# A helical minibinder against a bacterial HEAT repeat protein

The target is a bacterial HEAT repeat domain-containing protein: MSRPIQTEVNLESLIDTLASRDGMARQKARKSLVAMGKPATPSLIRALRNSKVDQVRWEAAKALGAIGDAKAIPSLVKALEDRDPDVAWLAAEALQKYKKAAWPVLFRTLLKQGAHSDSLRHGVHHVLRNQREEGFDDLLELLLKALEAETVPEMTPVAAYDILERMNARAKDDDSRAFGIRRRPKRTP

The starting binder has 64 residues: GDEEFRKQIREELEEVGKKVEDEDAKSFPNFLFENTDTMSVGELEVNVTIFLAILAMMEELEKE

In silico complex, binder last:
């Protein structure tokens, strides 16, 4: 399927403008890319992944979040580990707008890399910390508390038992997938 | 005590890890399994909680 040559030239010019030191020019270019919508998504993904210029990656993350194209979710999740903390922050802000749609990629990535990436764990906490989803709020609270424990050493070590207890309470599902870990006594204060 | 707790966690990680179908996603539970004796009890509990919460949420997502 062919595209007009003018659209491709305009798109690349707008992406190039994201590197401008002029903040108003960057904002105008970003708004134009957002107005273009999903046709801009592939170029914005490439900019987020490959640009050496922090400002371009900032603006790409903002634009992708505003467009809301689910094809951007993997690139935004990868950007949670960006070397520039502002890019990582903006990627998390963008991912918040996807709500539950981002969760499969977010969780799968955490399972693949989360043992070794503090940036990813922090980013996941940022994405999820204000989300509310019916049927998930108890698990979200437990996950968030565990992610906070990595940054706040005072969290008690009983959270695993709380999840197992919740999973066991839900074992009336017709599937016997619950753990078998028994509740441990609380430690004396 | 701590040794019995670590043994129980290792056994459960082995069983629950089988539920993770994506081999690349087994990286986290495998790391926990291999380090049940070398992590502090607190680190172990925090990381097992993260794994279990994610697994439970992913399973719930599949029901939708």
């Amino acid at each position: 399927m062919s595209r007009p040559i003018q659209t491709e030239v305009n798109l690349e010019s707008l992406i190039d403008t994201l590197a401008s030191r002029d903040g108003m020019a960057r904002q105008k270019a970003r708004k134009s890319l957002v107005a273009m919508g999903k046709p801009a998504t592939p170029s914005l993904i490439r900019a987020l992944r490959n640009s050496k210029v922090d400002q371009v990656r900032w603006e790409a993350a903002k634009a992708l979040g505003a467009i809301g194209d689910a094809k951007a979710i993997p690139s935004l999740v990868k950007a949670l580990e960006d070397r520039d903390p502002d890019v990582a922050w903006l990627a998390a802000e963008a991912l918040q707008k996807y709500k539950k749609a981002a969760w499969p990629v977010l969780f799968r990535t955490l399972l693949k890399q989360g043992a070794h990436s503090d940036s990813l764990r922090h980013g996941v906490h940022h994405v999820l910390r204000n989300q509310r989803e019916e049927g998930f709020d108890d698990l979200l609270e437990l996950l968030l508390k565990a992610l906070e424990a990595e940054t706040v050493p005072e969290m008690t070590p009983v959270a695993a038992y709380d999840i197992l207890e919740r999973m066991n309470a839900r074992a009336k599902d017709d599937d016997s997938r619950a753990f078998g870990i028994r509740r441990r006594p609380k430690r004396t204060p | 005590g701590d040794e019995e707790f670590r043994k129980q966690i290792r056994e459960e990680l082995e069983e629950v890890g089988k539920k993770v179908e994506d081999e690349d996603a087994k990286s986290f539970p495998n790391f926990l399994f291999e380090n049940t004796d070398t992590m502090s009890v607190g680190e172990l509990e925090v990381n097992v909680t993260i794994f279990l919460a994610i697994l439970a949420m992913m399973e719930e997502l599949e029901k939708e």

The binder's third helix lies along a hydrophobic surface formed by target Phe107, Leu110, Leu111, Phe136, Leu139 and Leu143. Its second helix meets the target from Leu111 to His116, and its first reaches Tyr161 and the C-terminal tail. Throughout, residues numbered up to 64 are the binder's, and those from 100 onward are the target's.

All structures and binding effects here are computed, not measured. Each design modifies the best one so far, the working design.

## Design 1: Ser27Glu/Glu45Ser/Met57Leu

Ser27 hydrogen-bonds to the backbone of Lys112, Glu45 grazes the surface around Pro157, and Met57 sits among Trp103, Phe107, Phe136, Leu139 and Leu140. The variant is predicted to bind more strongly, and it becomes the working design.

The binder shifts, Ser45 settles against Met155 and Thr156, and Glu27 touches Lys112 without the hydrogen bond. Leu57 keeps most of methionine's neighbours and may fill that pocket with less flexibility, though no single change can be credited.

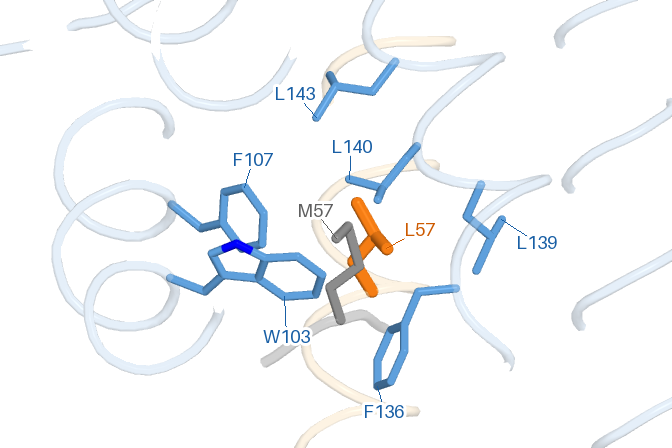
Met57Leu, with the old side chain gray, the new one orange, and target residues including Phe107, Phe136 and Leu139 blue. Each close-up shows one of several predicted models, with close polar atoms joined by dashes; some don't hold up in repeat predictions, and the text doesn't count them.

## Design 2: Gln8Glu/Glu12Ile/Phe28Asp

Gln8 rests on Tyr161 and Glu12 brushes Leu164. Phe28 covers Leu111, Gly114 and Ala115, with a backbone hydrogen bond to Leu111. With these changes introduced, predicted affinity falls sharply, and they are dropped.

In a shifted pose, Glu8 meets Pro185 and Ile12 meets Leu164, but Asp28 has no lasting contact. A carboxylate is probably a poor match for the nonpolar patch that the ring covers.

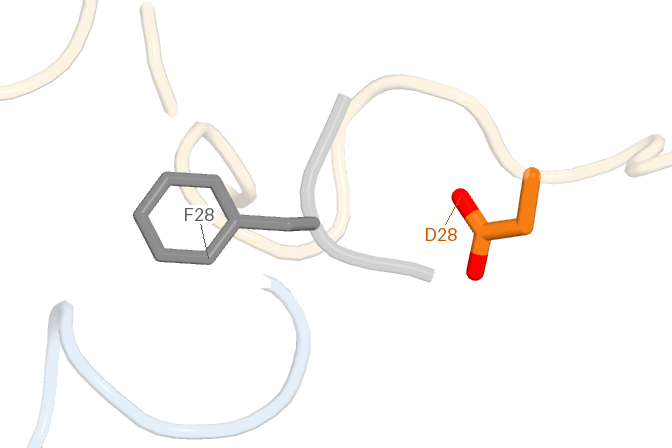
Phe28Asp, with the old binder laid onto the new pose and no target residue close enough to draw.

## Design 3: Glu11Pro/Asp24Ser/Ile50Lys

Glu11 has no regular target partner, Asp24 forms a salt bridge with Lys112, and Ile50 nestles against Leu143, Ala146 and Leu147. The predicted consequence is greatly weakened binding, so the working design stands.

No reliable complex emerges. Burying a lysine among leucines and putting a proline in the first helix are both plausible causes.

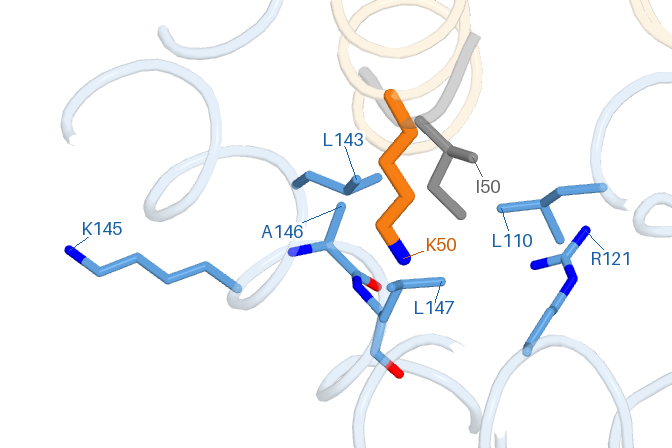
Ile50Lys laid onto the earlier pose, near target Leu143, Ala146 and Leu147.

## Design 4: Lys19Arg/Val46Lys/Leu52Phe

Lys19 just reaches Gly180, Val46 contacts Ala146 and Met155, and Leu52 lies on Ile163 and Leu164. If these changes are made, the binder is expected to bind better, and all three are carried forward.

Arg19 hydrogen-bonds to the Ala178 backbone and leans on Phe179. Lys46 retains Ala146, while Phe52 offers leucine's partners a larger surface. The gain may come from the tail contacts, the ring or both.

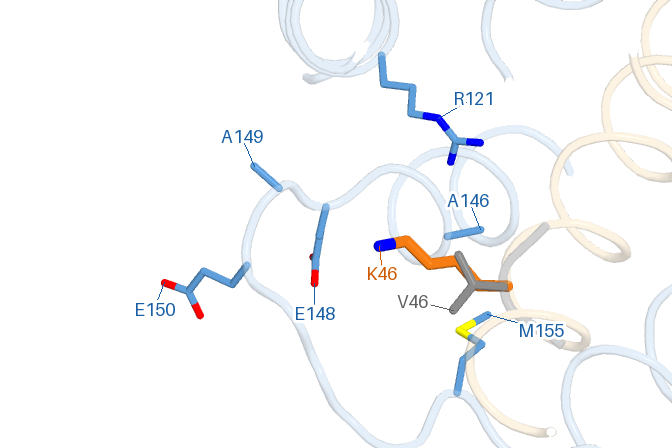
Val46Lys beside target Ala146, Glu150 and Met155.

## Design 5: Phe28Val/Phe31Glu/Glu64Phe

Phe28 covers the Leu111 patch, Phe31 lies against Ala115 and His116, and Glu64 pairs with Lys100. Computed affinity declines relative to the working design, which is kept.

Val28 reaches only Leu111, Glu31 skims His116, and Phe64 finds no stable partner. New salt bridges elsewhere apparently cannot repay the lost aromatic packing and Lys100 pairing.

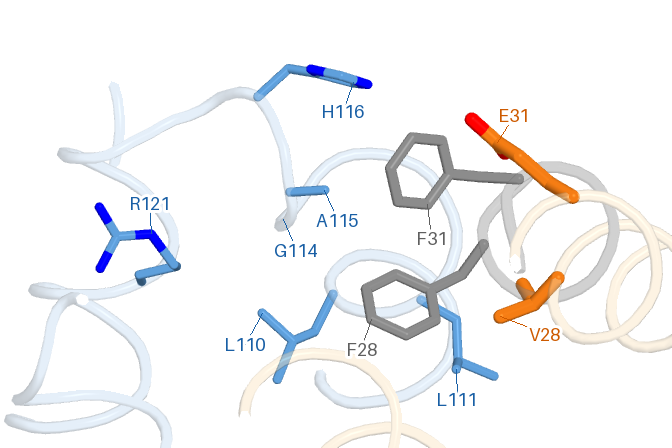
Phe28Val/Phe31Glu near target Leu111, Ala115 and His116.

## Design 6: Phe28Tyr/Ile50Thr/Phe52Tyr

Each change brings a hydroxyl to a nonpolar contact: Phe28 on Leu111, Ile50 on Leu143 and Leu147, and Phe52 on Ile163 and Leu164. If the binder takes on all three, its engagement is expected to be severely impaired, so none is kept.

The binder cannot be placed with confidence. The cost of burying polar groups could explain this, although the three positions need not be equally sensitive.

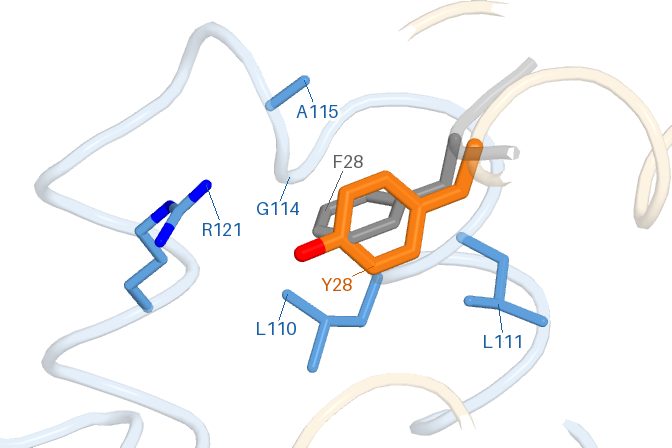
Phe28Tyr laid onto the earlier pose, beside target Leu111, Gly114 and Ala115.

## Design 7: Glu15Lys/Arg19Lys/Ala56Met

Glu15 pairs with Arg182, Arg19 holds Ala178 and Phe179, and Ala56 touches Leu139 and Met167. This variant is predicted to bind less strongly and is set aside.

The pose shifts, and Met56 extends to Ile163, Arg166 and Arg170. However, Lys15 loses the salt bridge and Lys19 sits near Arg183, so unfavourable charges may outweigh the added packing.

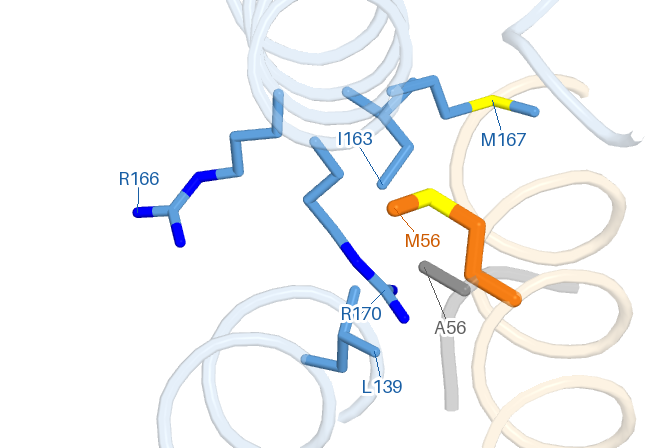
Ala56Met among target Leu139, Ile163, Met167 and Arg170.

## Design 8: Glu27Arg/Thr49Ile/Glu59Lys

Glu27 leans on Lys112, Thr49 contacts Leu142 and Ala146, and Glu59 pairs with Arg177. With these changes introduced, modelled affinity holds about steady, and the working design stays.

Arg27 still touches Lys112, Ile49 adds Met155, Ala159 and Ala160, and Lys59 pairs with Asp174. The contacts do not explain why nothing is gained.

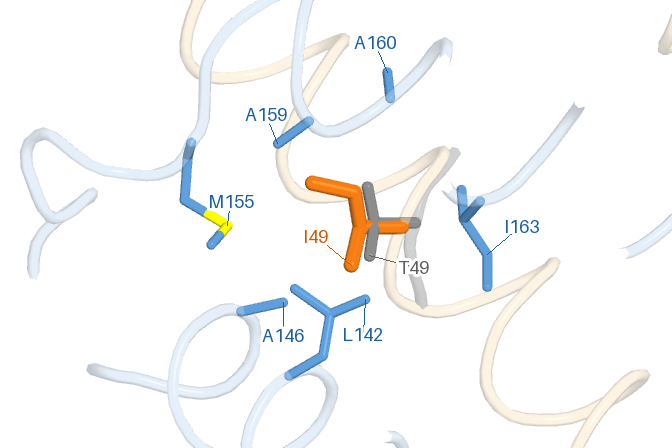
Thr49Ile among target Leu142, Ala146, Met155 and Ala160.

## Design 9: Phe5Trp/Asp24Gly/Lys46Met/Ala53Val

Phe5 spans Pro157, Ala160 and Tyr161, Asp24 pairs with Lys112, Lys46 touches Ala146, and Ala53 faces Leu143. The computed consequence is much weaker binding, and the changes are discarded.

Trp5 keeps only Pro157, Gly24 loses the salt bridge, and Met46 moves to Ala149 and Glu150. Val53 gains neighbours but may crowd a close-fitting surface, while glycine may loosen the second helix.

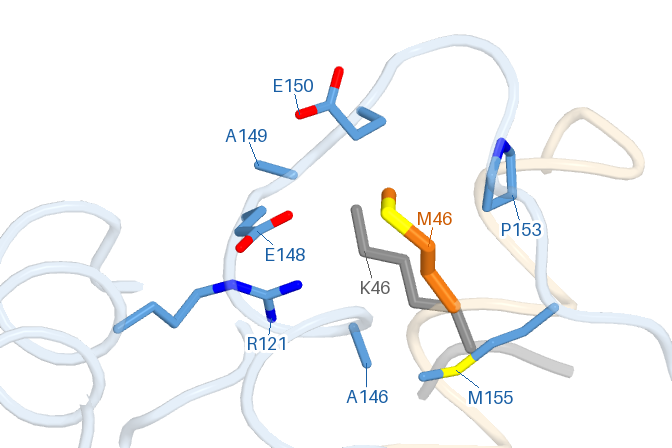
Lys46Met near target Ala146, Ala149 and Glu150.

## Design 10: Gly42Val/Phe52Ile/Leu61Asp

Gly42 has no persistent target contact, Phe52 lies on Ile163 and Leu164, and Leu61 tucks against Lys100, Trp103, Pro104 and Phe136. With these changes, the binder is predicted to bind far worse, so they are not adopted.

There is no trustworthy pose to inspect. My main suspect is Asp61, which would bring a charge into a largely hydrophobic corner.

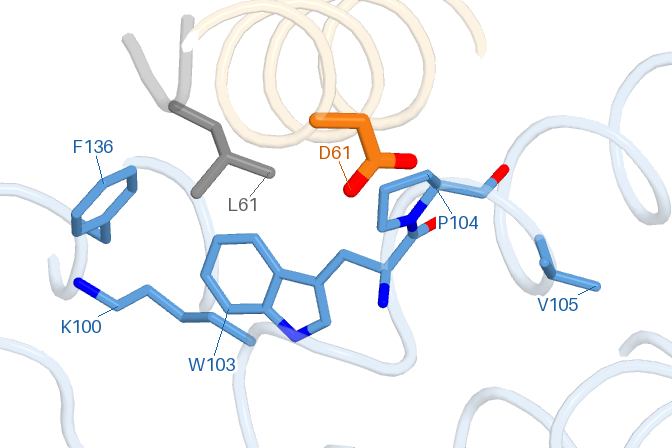
Leu61Asp laid onto the earlier pose, near target Trp103, Pro104 and Phe136.

## Design 11: Ile50Phe/Met58Gln/Glu64Asp

Ile50 fits against Leu143, Ala146 and Leu147, Met58 covers Pro104 and Phe107, and Glu64 pairs with Lys100. Computed affinity drops far below that of the working design, which remains in place.

Asp64 preserves the salt bridge and Gln58 retains Phe107. Phe50 trades Ala146 for Leu110, the pose shifts, and Phe28 loses its hold on Leu111. The larger ring may be levering the second helix away.

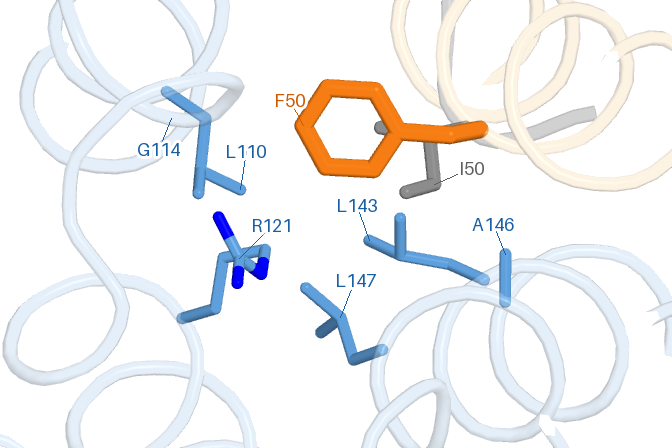
Ile50Phe among target Leu110, Leu143 and Leu147.

## Design 12: Phe28Tyr/Ser45Ala/Leu57Asp

Phe28 sits on the Leu111 patch, Ser45 lightly contacts Thr156, Pro157 and Ala160, and Leu57 fills the pocket around Phe107 and Phe136. Engagement is predicted to be badly impaired, and the working design is unchanged.

No dependable pose is found. Aspartate in that greasy pocket is probably costly, though Tyr28, also present in design 6, may contribute.

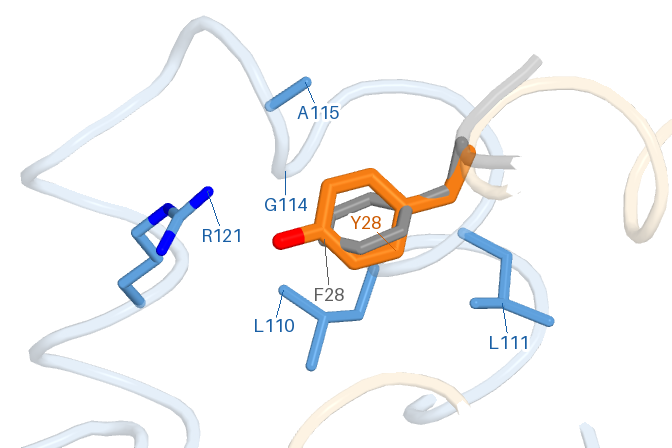
Phe28Tyr superposed on the earlier pose, near target Leu110, Leu111 and Ala115.

## Design 13: Glu12Ser/Glu15Gln/Phe52Tyr/Ala56Leu

Glu12 and Phe52 both touch Leu164, Glu15 pairs with Arg182, and Ala56 meets Leu139 and Met167. The variant is expected to bind about as strongly and is not carried forward.

Ser12 and Gln15 largely let go of the target, while Tyr52 adds Met167 and Leu56 adds Ile163, Arg166 and Arg170. Losses and gains may cancel. Tyrosine's acceptance here points toward positions 28 and 50 as the trouble in design 6.

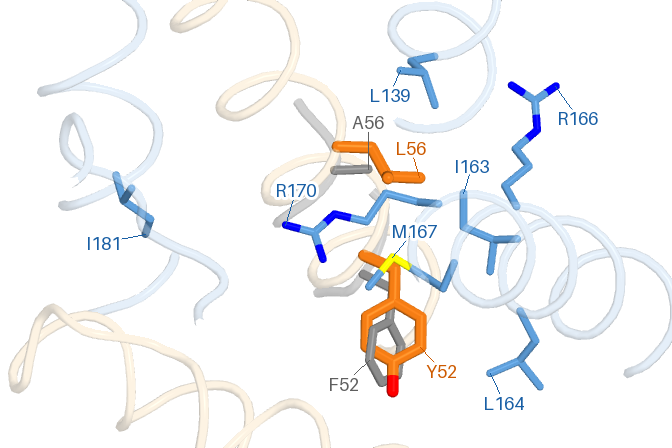
Phe52Tyr/Ala56Leu beside target Leu139, Ile163, Leu164 and Met167.

## Design 14: Asp24Asn/Glu27Ala/Phe28Met

Asp24 and Glu27 both contact Lys112, the former through a salt bridge, and Phe28 covers Leu111, Gly114 and Ala115. With these changes introduced, predicted affinity falls, and the working design is retained.

Met28 keeps Leu111, Gly114 and the backbone hydrogen bond but loses Ala115, and Asn24 gives up the salt bridge. Removing two acids beside Lys112 may account for the decline.

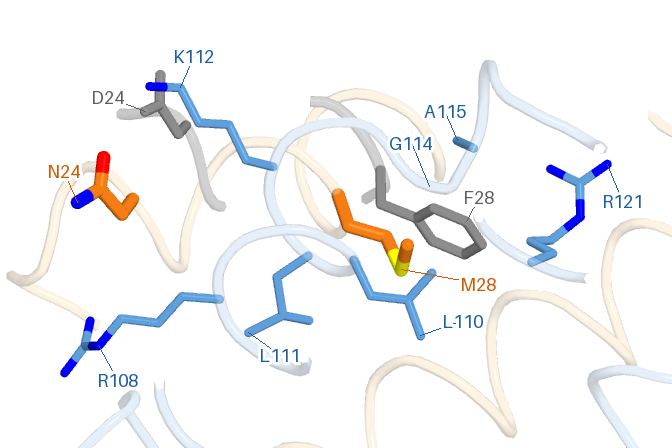
Asp24Asn/Phe28Met near target Arg108, Leu111 and Lys112.

## Design 15: Glu12Arg/Phe28Met/Asn47Phe/Ile54Thr

Glu12 rests on Leu164, Phe28 occupies the Leu111 patch, Asn47 hydrogen-bonds to Arg121, and Ile54 contacts Phe107, Leu110, Leu111 and Leu143. The predicted consequence is stronger binding, making this the working design.

Arg12 lies on Tyr161, Phe47 covers Ala115 and Arg121, and Thr54 keeps all of isoleucine's partners except Leu143. Asp22 and Asp24 now reach Arg108. Met28 makes the same contacts as in design 14, so its company probably matters: the acids remain, and Phe47 may compensate at Ala115.

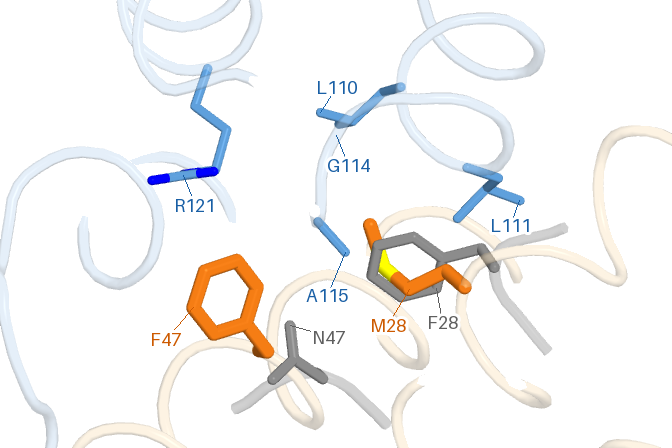
Phe28Met/Asn47Phe around target Leu111, Ala115 and Arg121.

## Design 16: Glu15Ile/Arg19Lys/Thr49Ala/Ala56Gly

Glu15 hydrogen-bonds to Tyr161, Arg19 grazes Asn168, Thr49 contacts Leu142, Ala146 and Thr156, and Ala56 meets Leu139 and Leu164. If these changes are made, the binder is expected to bind far worse, so they are dropped.

No convincing complex results. Trimming positions 49 and 56 probably removes packing, and glycine may destabilize the third helix.

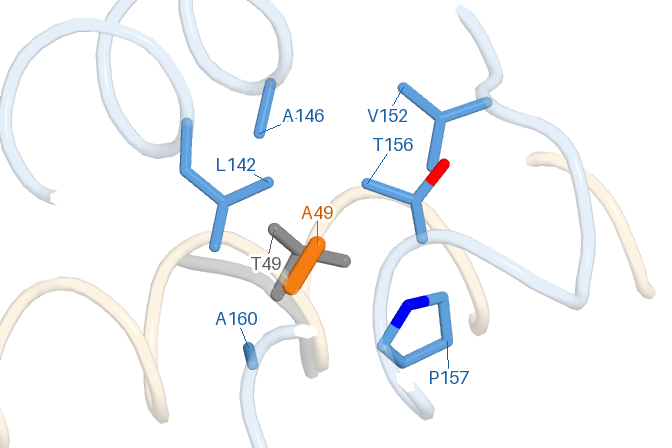
Thr49Ala laid onto the earlier pose, near target Leu142, Ala146 and Thr156.

## The final design

Design 15, which inherits the changes of designs 1 and 4, is the best overall: GDEEFRKQIRERLEEVGKRVEDEDAKEMPNFLFENTDTMSVGELSKFVTIFFATLALMEELEKE

It is predicted to bind far better than the starting binder, and its interface is modelled with confidence.

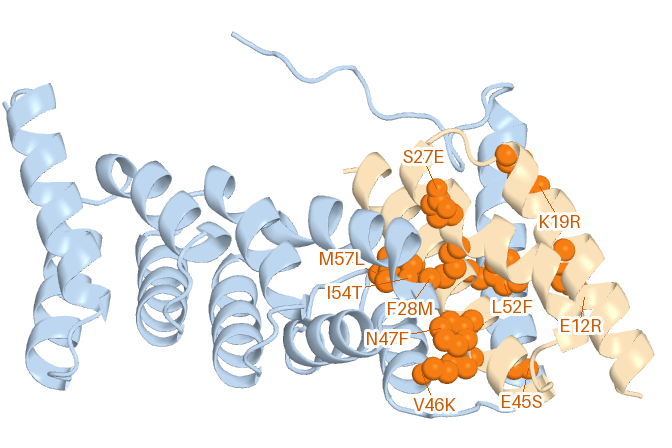
The final complex, with the target pale blue, the binder pale orange, and side chains that differ from the start as orange spheres.

## What this target wants

The predictions favor a largely hydrophobic face on the third helix: isoleucine at 50 against Leu143 and Leu147, an aromatic ring at 52 on Leu164, and leucines at 57 and 61 around Phe136. Alanine suits 53, whereas 49 and 56 can accept larger side chains without evident benefit. Near Leu111 and Ala115, they favor phenylalanine at 28, or methionine accompanied by Phe47.

At the rim, the favored design sets acids at 22, 24 and 64 against Arg108, Lys112 and Lys100, while Lys46 hydrogen-bonds to the target backbone around Ala146.

Because the changes come in groups, these individual preferences are inferences. The predictions argue most clearly against charges at 28, 50, 57 or 61, a bulkier or more polar residue at 50, tyrosine at 28, and new glycines within the contacting helices.